# Mutating a nanobody against a cyprinid immunoglobulin-domain protein

Our target was an immunoglobulin subtype domain-containing protein from Cyprinidae.

Target sequence, possibly a single domain: MKNVVDEYEITVKTGKPLKMSVLFPNADKVEKNSSGAWREVWSRTDGVQSDRLNVTDGNLIIKAFTASDAGTYRVLDSKEKTLITVTVTGEKLRFVEMLFIKHLDS

Starting nanobody, numbered sequentially along the chain: QVQLQESGGGLVQAGGSLRLSCKASGITFSIYITTWYRQAPGKERELVALILPSGNTNTVDSVKGRFTISRDNVQNTVYLEMNNLKPEDTAVYYCNANNMPRQEDYWGQGTQVTVSS

Predicted complex (target, then binder):
């Protein structure tokens, strides 16, 4: 048995959907780390832990990504073994792009 | 153009075996999470088994020991080997390929498996 954890990186623009195919049959919980501490965001027992998250077809979904959704997500089995790690970073808008978005709102 | 083509379904007696194939064009399975789903009439679609780019596999408890997922990177094909088939395995089986970094998700059109008693 290889001692290898699957690791993925996703870069997402603000307002775009984020889809993580992470809810494997043996997944017991998903934890997020964005400030040095791991927080549970989903478990098989309790489901999603916030209004920002949705589940469809084994996917953990954020419909409209924001900077607060960035961080590292890890999927654990019932024995606390890490199955997969997903690092999510926000794609920052350039100055010109921020002005364009602000103009559309006015 | 990306296409996933399932094959290998059919009618089989209970206790029999089938091997499903999912052949890809336009993508290389080795960088995708590939998943078999199934949907029986009147039921919600359910995940059956998956294989990660690393080759690690995961299978639902209801088919553990009977179904095996595998990948052939040379043929660019993912298989579902189904043994000791039961009538409750009757469903349309779908192949899915997902790449999280690219946010890509592709589906085949499905292959019917019918298990008679």
């Amino acid at each position: 048995m290889k001692n290898v954890v699957d690791e993925y990186e996703i870069t997402v623009k603000t307002g775009k959907p984020l889809k993580m195919s992470v809810l494997f049959p043996n997944a017991d919980k998903v934890e997020k780390n964005s400030s040095g501490a791991w927080r549970e965001v989903w478990s098989r027992t309790d489901g999603v832990q916030s209004d920002r998250l949705n589940v469809t077809d084994g996917n953990l979904i954020i419909k409209a990504f924001t900077a607060s959704d960035a961080g590292t997500y890890r999927v654990l089995d019932s024995k606390e073994k890490t199955l997969i790690t997903v690092t999510v970073t926000g794609e920052k808008l350039r100055f010109v792009e921020m002005l364009f978005i602000k103009h559309l709102d006015s | 153009q990306v296409q996933l083509q399932e094959s290998g379904g059919g009618l089989v007696q209970a206790g029999g075996s089938l091997r499903l194939s999912c052949k890809a064009s336009g993508i290389t399975f080795s960088i995708y999470i590939t998943t078999w789903y199934r949907q029986a009439p009147g039921k919600e679609r359910e995940l059956v088994a998956l294989i990660l780019p690393s080759g690690n596999t995961n299978t639902v408890d209801s088919v553990k020991g009977r179904f095996t997922i595998s990948r052939d990177n040379v043929q660019n094909t993912v298989y579902l080997e189904m043994n000791n088939l039961k009538p409750e395995d009757t469903a349309v089986y779908y192949c899915n390929a997902n790449n999280m970094p690219r946010q890509e998700d592709y589906w085949g059109q499905g292959t019917q498996v019918t298990v008679s008693s």

Every structure here was predicted, and each mutation's effect was inferred from how a model rated the interface, so nothing was measured.

## Trial 1: Asn56→Ser + Gln103→Asn

We began with mutations in two binder loops. Asn56, in CDR2, grazed the target's Val4 and Asp6. Gln103, in CDR3, rested against target Ile10 and hydrogen-bonded to the backbone of Lys19.

Computed binding went down sharply. Ser56 only brushed Asp6, Asn103 found no steady partner, and binder Asp105 lost its salt bridge to Lys19. Asparagine is one methylene shorter than glutamine and probably could not reach, though the paired mutations left the blame uncertain.

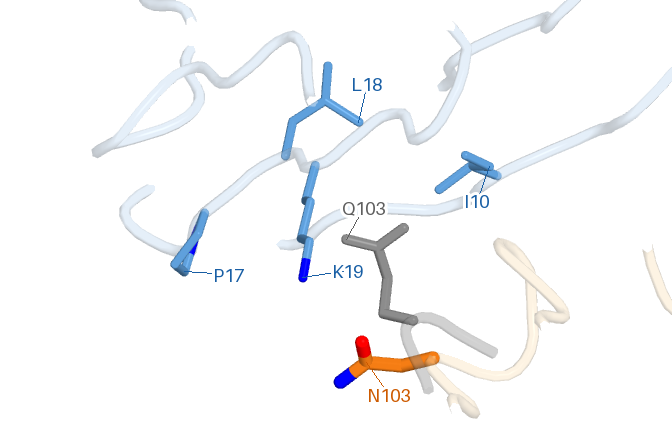
Gln103→Asn, with the old side chain gray, the new one orange, and target Ile10, Pro17, Leu18 and Lys19 blue. Only one of the repeated predictions is pictured each time, with dashes for its possible hydrogen bonds; some don't hold up in repeat predictions, and the text doesn't count them.

## Trial 2: Ile33→Val + Leu50→Ile

Next came two hydrophobic swaps. The binder's Ile33, in CDR1, lightly touched target Tyr8 and Ser21, while its Leu50, in CDR2, lay against target Phe24.

The pair underperformed the starting design in silico. Ile50 still met Phe24, and Val33 kept only a faint contact with Tyr8. The fit may have loosened, but the contacts changed too little to say.

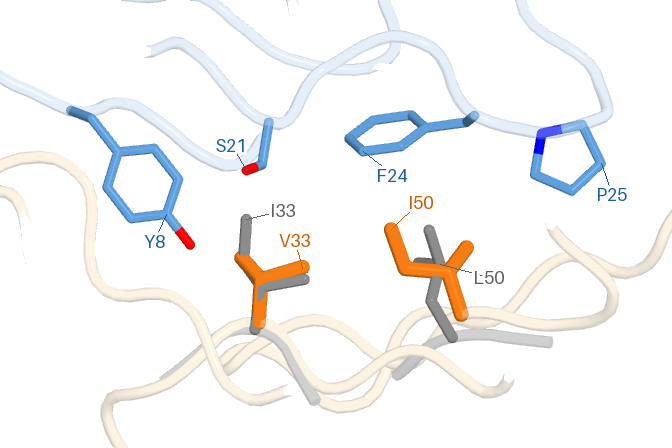
Ile33→Val + Leu50→Ile beside target Tyr8, Ser21, Phe24 and Pro25.

## Trial 3: Pro101→Asn

Over in CDR3, the binder's Pro101 sat against the target's Tyr8.

Asparagine there was predicted to diminish binding. It kept the Tyr8 contact and added a hydrogen bond to the backbone of target Glu9, but binder Gln103 and Asp105 lost their polar links to target Lys19. Proline restricts backbone motion, so it may have held the loop in a useful shape.

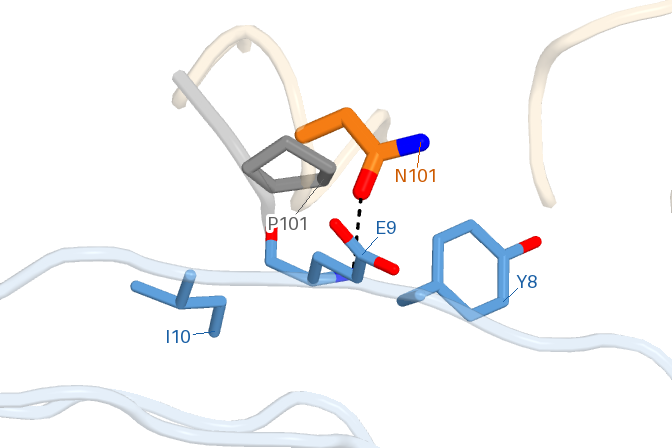
Pro101→Asn with target Tyr8, Glu9 and Ile10.

## Trial 4: Ser54→Gly

The binder's Ser54, in CDR2, hydrogen-bonded to target Asp6, and this mutation removed its side chain.

The predicted effect was negative. Gly54 bonded to Asp6 through its backbone, and binder Asn98 lost a hydrogen bond to target Ser21. A hydroxyl suits a carboxylate well, and the more flexible glycine was plausibly a poor substitute.

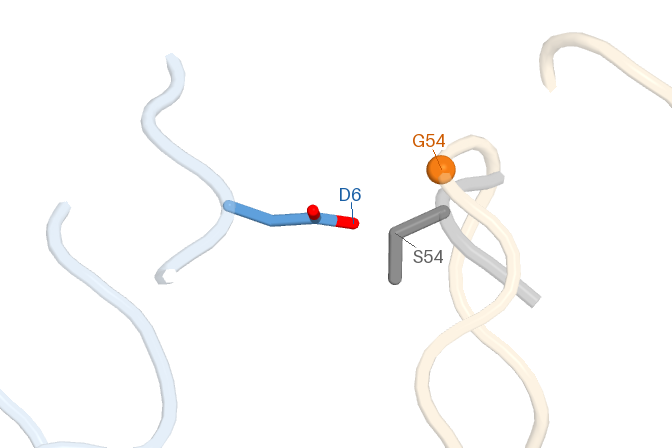
Ser54→Gly next to target Asp6.

## Trial 5: Ser54→Gly + Pro101→Thr

Here the same glycine came with a CDR3 mutation, altering the binder's partners for both target Asp6 and Tyr8.

Together they were predicted to destabilize the complex. Gly54 now only skimmed Asp6. Thr101 traded Tyr8 for a hydrogen bond to the target's Glu9 backbone, and the salt bridge from binder Asp105 to target Lys19 disappeared. Either mutation could have contributed.

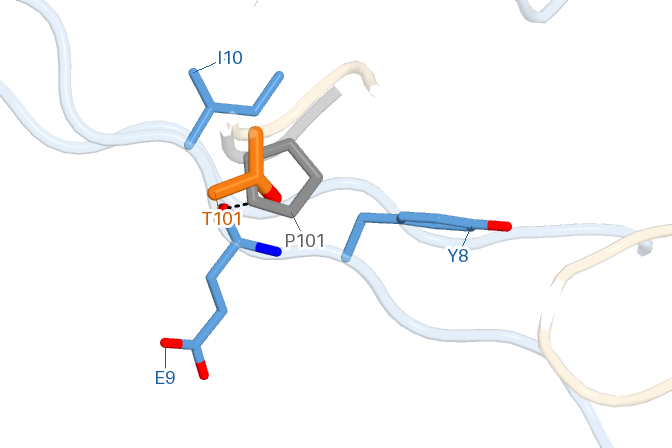
Pro101→Thr alongside target Tyr8, Glu9 and Ile10.

## Trial 6: Pro101→His

What about an aromatic ring at binder position 101? Histidine replaced the proline that leaned on target Tyr8.

Computed binding fell. His101 left Tyr8 and bonded to the backbone of target Glu9, while binder Gln103 lost its hydrogen bond to target Lys19. Again, the new bond apparently could not repay the disturbance to the loop.

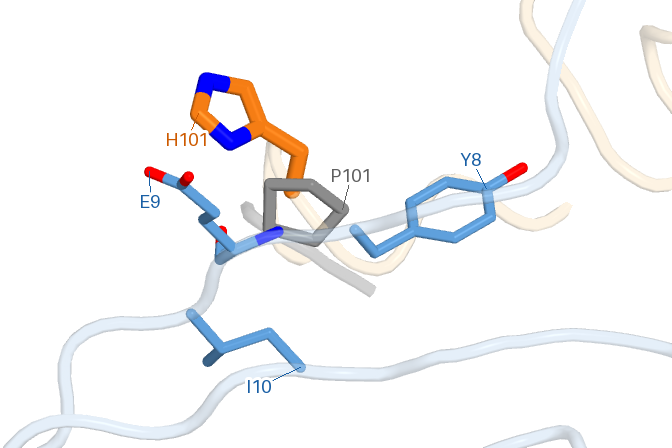
Pro101→His near target Tyr8, Glu9 and Ile10.

## Trial 7: Asn56→His + Pro101→Arg

This trial replaced binder Asn56, at the fringe of target Val4 and Asp6, along with the proline beside target Tyr8.

In silico, the variant underperformed the running best, which was still the starting design. His56 made no lasting contact. Arg101 reached target Ile10 and the Glu9 backbone, but binder Met100 lost Ile10 and binder Pro53 lost Tyr8. The long arginine may have displaced its neighbors, although its effect was not isolated.

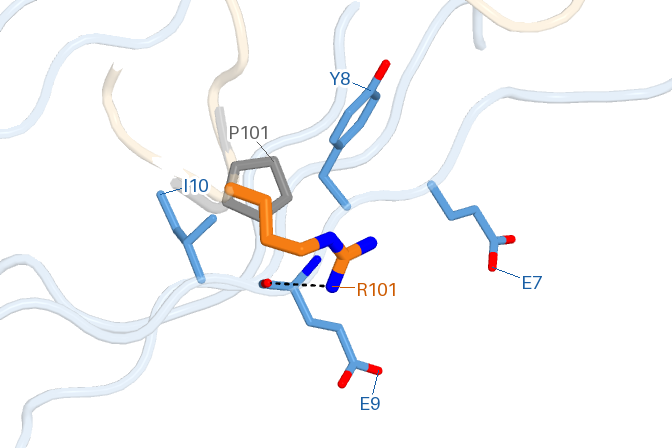
Pro101→Arg with target Glu7, Tyr8, Glu9 and Ile10.

## Trial 8: Asn56→Arg + Thr59→Ile

Both of these mutations fell in the binder's CDR2. Asn56 had only glancing contact with target Val4 and Asp6, as did Thr59 with target Pro25.

Computed binding went up, and this became the running best, with both mutations carried forward. Arg56 formed a salt bridge with Asp6 and a hydrogen bond to the Val4 backbone, while Ile59 stayed peripheral. Elsewhere, binder Trp107 met target Asp57, and binder Asn98 lost its hydrogen bond to target Ser21. A long, positive side chain reaching an acidic one was the likeliest explanation, but neither mutation was tested alone.

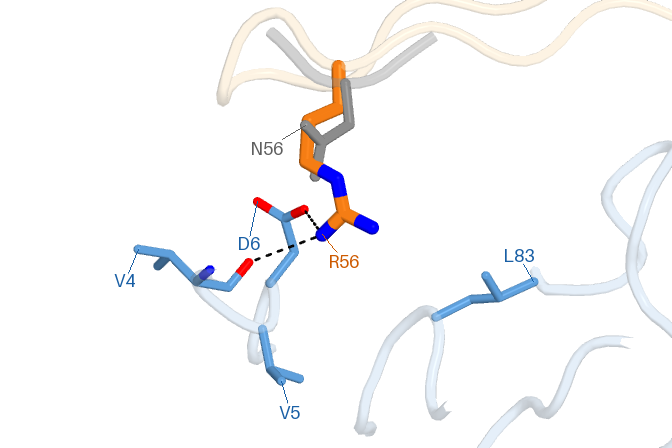
Asn56→Arg among target Val4, Val5, Asp6 and Leu83.

## Trial 9: Gln103→Ser

We then returned to binder Gln103, which spanned target Ile10 and the Lys19 backbone.

Serine was predicted to diminish binding greatly. It made no stable contact, and farther off, the binder's framework Tyr37 let go of target Asp57. Since this mutation stood alone, it strengthened the suggestion from trial 1 that the position needed glutamine's reach.

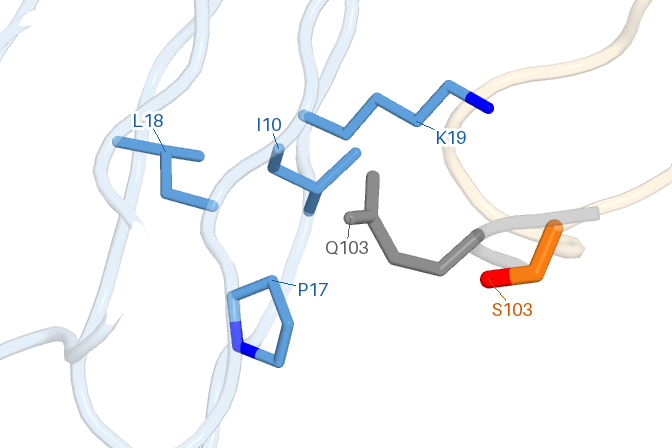
Gln103→Ser facing target Ile10, Pro17, Leu18 and Lys19.

## Trial 10: Ile33→Phe

The binder's Ile33 only just reached target Tyr8 and Ser21, and phenylalanine put a larger, aromatic group there.

The predicted effect was negative. Yet Phe33 pressed against target Tyr8, Phe24 and Ile84, and binder Asn98 regained its bond to Ser21. The contacts did not explain this outcome, though the rigid ring may have crowded the site.

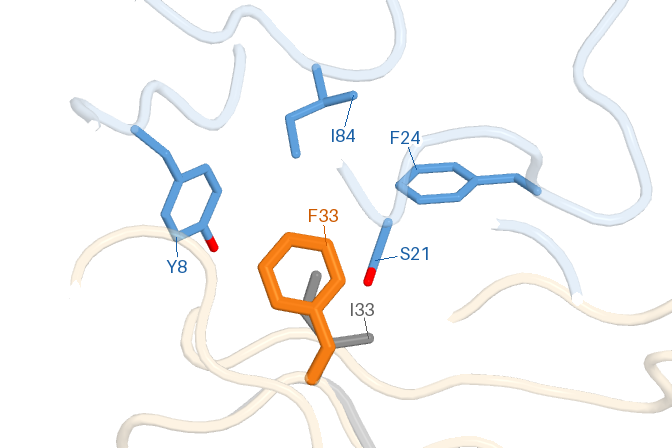
Ile33→Phe amid target Tyr8, Ser21, Phe24 and Ile84.

## Trial 11: Pro53→Trp

Another binder proline, Pro53 in CDR2, also rested on target Tyr8.

With tryptophan in its place, computed binding dropped steeply. Trp53 still lay against Tyr8, while binder Asn58 lost its hydrogen bond to the backbone of target Asn26. That was little visible change for so large an effect, so perhaps CDR2 depended on proline's compact, constrained shape.

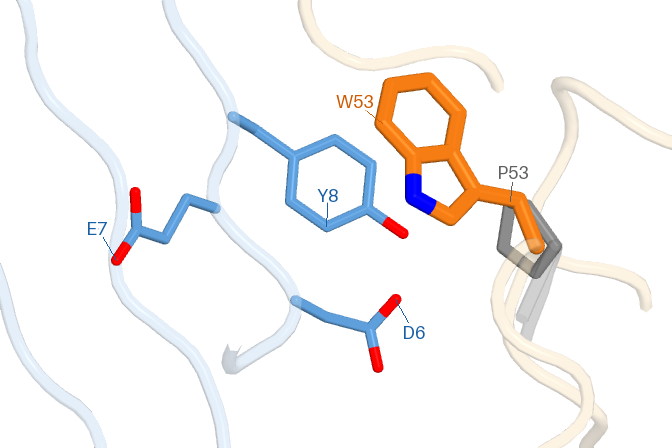
Pro53→Trp beside target Asp6, Glu7 and Tyr8.

## Trial 12: Pro53→Gln + Ser54→Tyr

Now two binder neighbors changed together: Pro53, which contacted target Tyr8, and Ser54, which hydrogen-bonded to target Asp6.

This combination was predicted to destabilize the complex severely. Gln53 merely grazed Asp6 and Tyr8, and Tyr54 leaned on Asp6 without the hydrogen bond. Taken with trials 4 and 11, this suggested that the turn suited proline followed by a small hydrogen-bond donor.

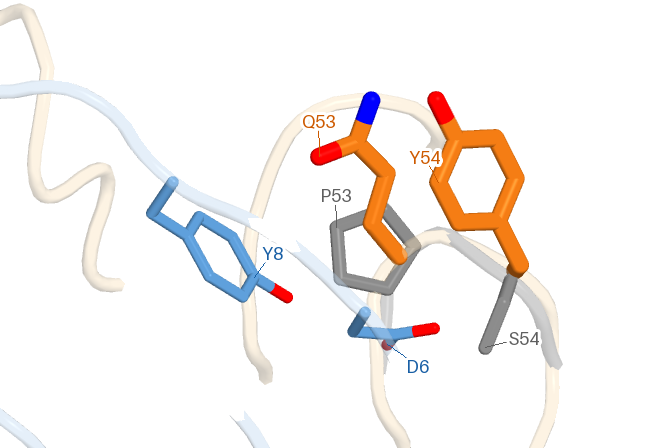
Pro53→Gln + Ser54→Tyr with target Asp6 and Tyr8.

## Trial 13: Ile33→Tyr

Back in CDR1, binder Ile33, in slight contact with target Tyr8 and Ser21, gave way to a ring bearing a hydroxyl.

The variant underperformed in silico by a wide margin. Tyr33 contacted target Tyr8, Ser21, Phe24 and Ile84, so extra contact was again a poor guide. Crowding, plus the cost of burying a polar group among hydrophobic residues, was one possible reason.

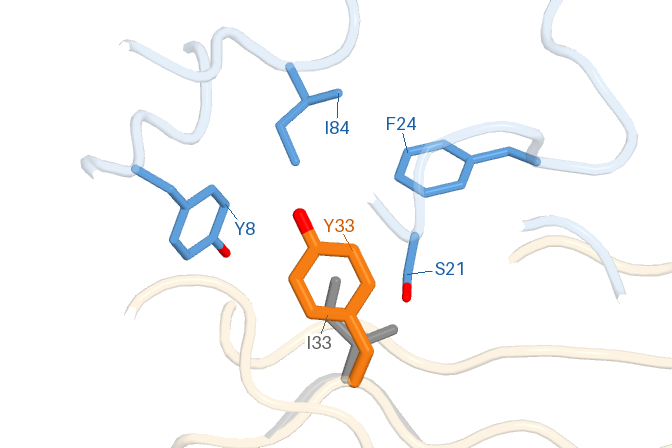
Ile33→Tyr among target Tyr8, Ser21, Phe24 and Ile84.

## Trial 14: Met100→Glu + Asp105→Tyr

In the binder's CDR3, Met100 nestled among target Tyr8, Ile10, Met20, Ser21 and Val86, and Asp105 formed the salt bridge with target Lys19.

The predicted effect of replacing both was strongly negative. The model could no longer place the nanobody reliably, so we had no new contacts to read. Putting a charge in a largely hydrophobic pocket and removing the lysine's acidic partner were both plausible causes.

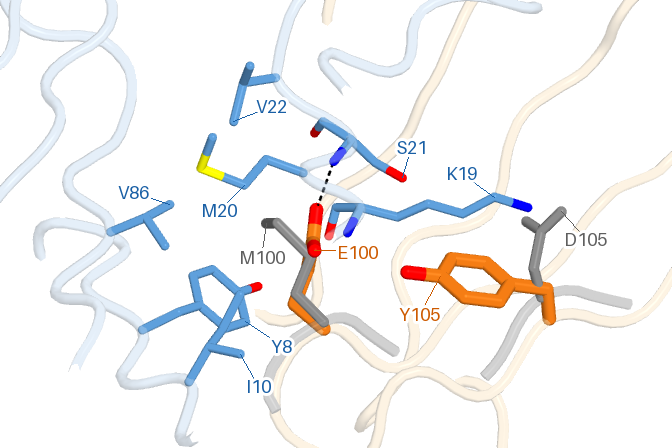
Met100→Glu + Asp105→Tyr with target Tyr8, Ile10, Lys19, Met20, Ser21, Val22 and Val86.

## Trial 15: Ile33→Leu

This time binder Ile33, on the edge of target Tyr8 and Ser21, became its isomer, leucine.

Computed binding was essentially unchanged, and the running best kept isoleucine. Leu33 settled against Ser21, and binder Asn98 recovered its hydrogen bond to that serine. The position seemed to tolerate different branching at the same size.

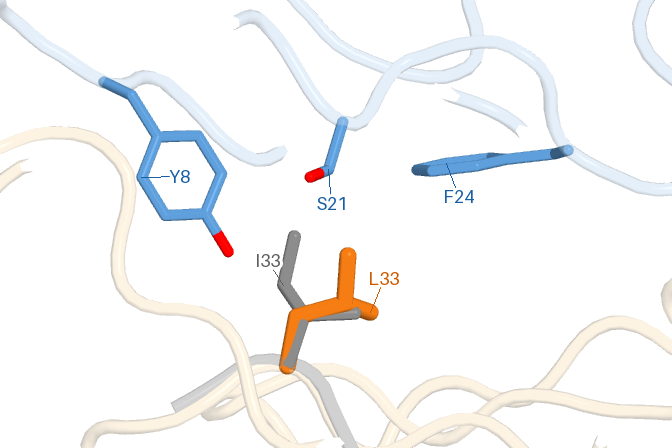
Ile33→Leu near target Tyr8, Ser21 and Phe24.

## Trial 16: Asn98→His

In the running best, the binder's Asn98, in CDR3, touched target Ser21 without hydrogen-bonding to it.

Histidine was predicted to boost binding, and it was kept. His98 lay against both Ser21 and target Lys19. Binder Gln103 gained contact with target Leu18 and Lys19, and binder Asp105 fitted more closely against that lysine. Binder Asn58 and Met100 gave up some packing with target Asn26 and Ser21, respectively. The ring probably helped CDR3 seat itself around Lys19.

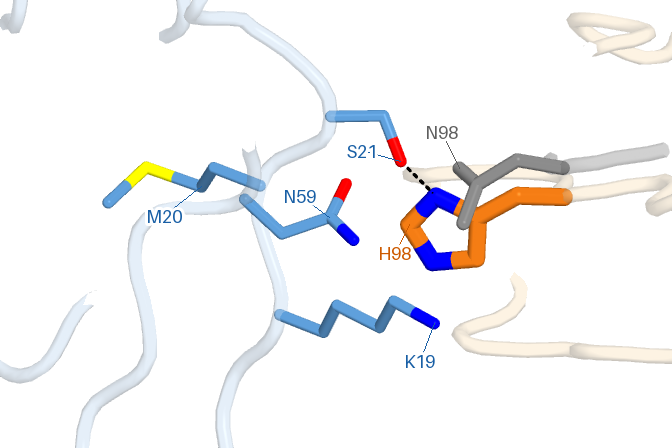
Asn98→His alongside target Lys19, Met20, Ser21 and Asn59.

## What the predictions favored

The overall best design carried Asn56→Arg + Thr59→Ile + Asn98→His. It far outperformed the starting nanobody in silico, and its interface was predicted with confidence.

Final sequence: QVQLQESGGGLVQAGGSLRLSCKASGITFSIYITTWYRQAPGKERELVALILPSGRTNIVDSVKGRFTISRDNVQNTVYLEMNNLKPEDTAVYYCNAHNMPRQEDYWGQGTQVTVSS

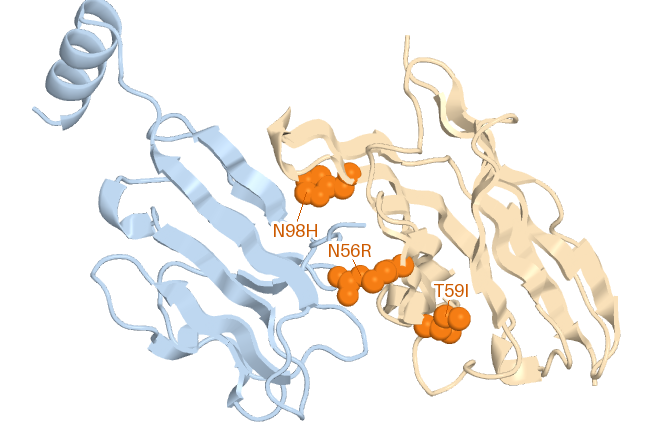
The whole final complex, with the target pale blue, the binder pale orange, and the side chains of binder Arg56, Ile59 and His98 as orange spheres.

So what did this target want? In the binder's CDR3, the predictions favored hydrophobic Met100 in the pocket lined by target Tyr8, Ile10, Met20, Val22 and Val86, with rigid Pro101 next along the loop. Around target Lys19, they favored the ring of His98, the long amide of Gln103 and the negative charge of Asp105.

In CDR2, they favored Pro53 against target Tyr8, with the small hydroxyl of Ser54 and the positive Arg56 facing target Asp6. In the final model, that arginine also hydrogen-bonded to the target backbone at Leu83. Binder Leu50 and Leu52 covered target Phe24, and binder Asn58 bonded to target Asn26. From the framework, which was never mutated, Leu47 and Val60 met target Pro25, while Tyr37 and Arg45 held target Asp57.

The predictions argued against shortening binder Gln103, replacing either proline or Ser54, and putting an aromatic ring at position 33, where isoleucine or leucine fitted. With less certainty, they also disfavored a charge at position 100 or the loss of the acid at 105. An added contact was not enough when it appeared to cost a loop its shape or fit.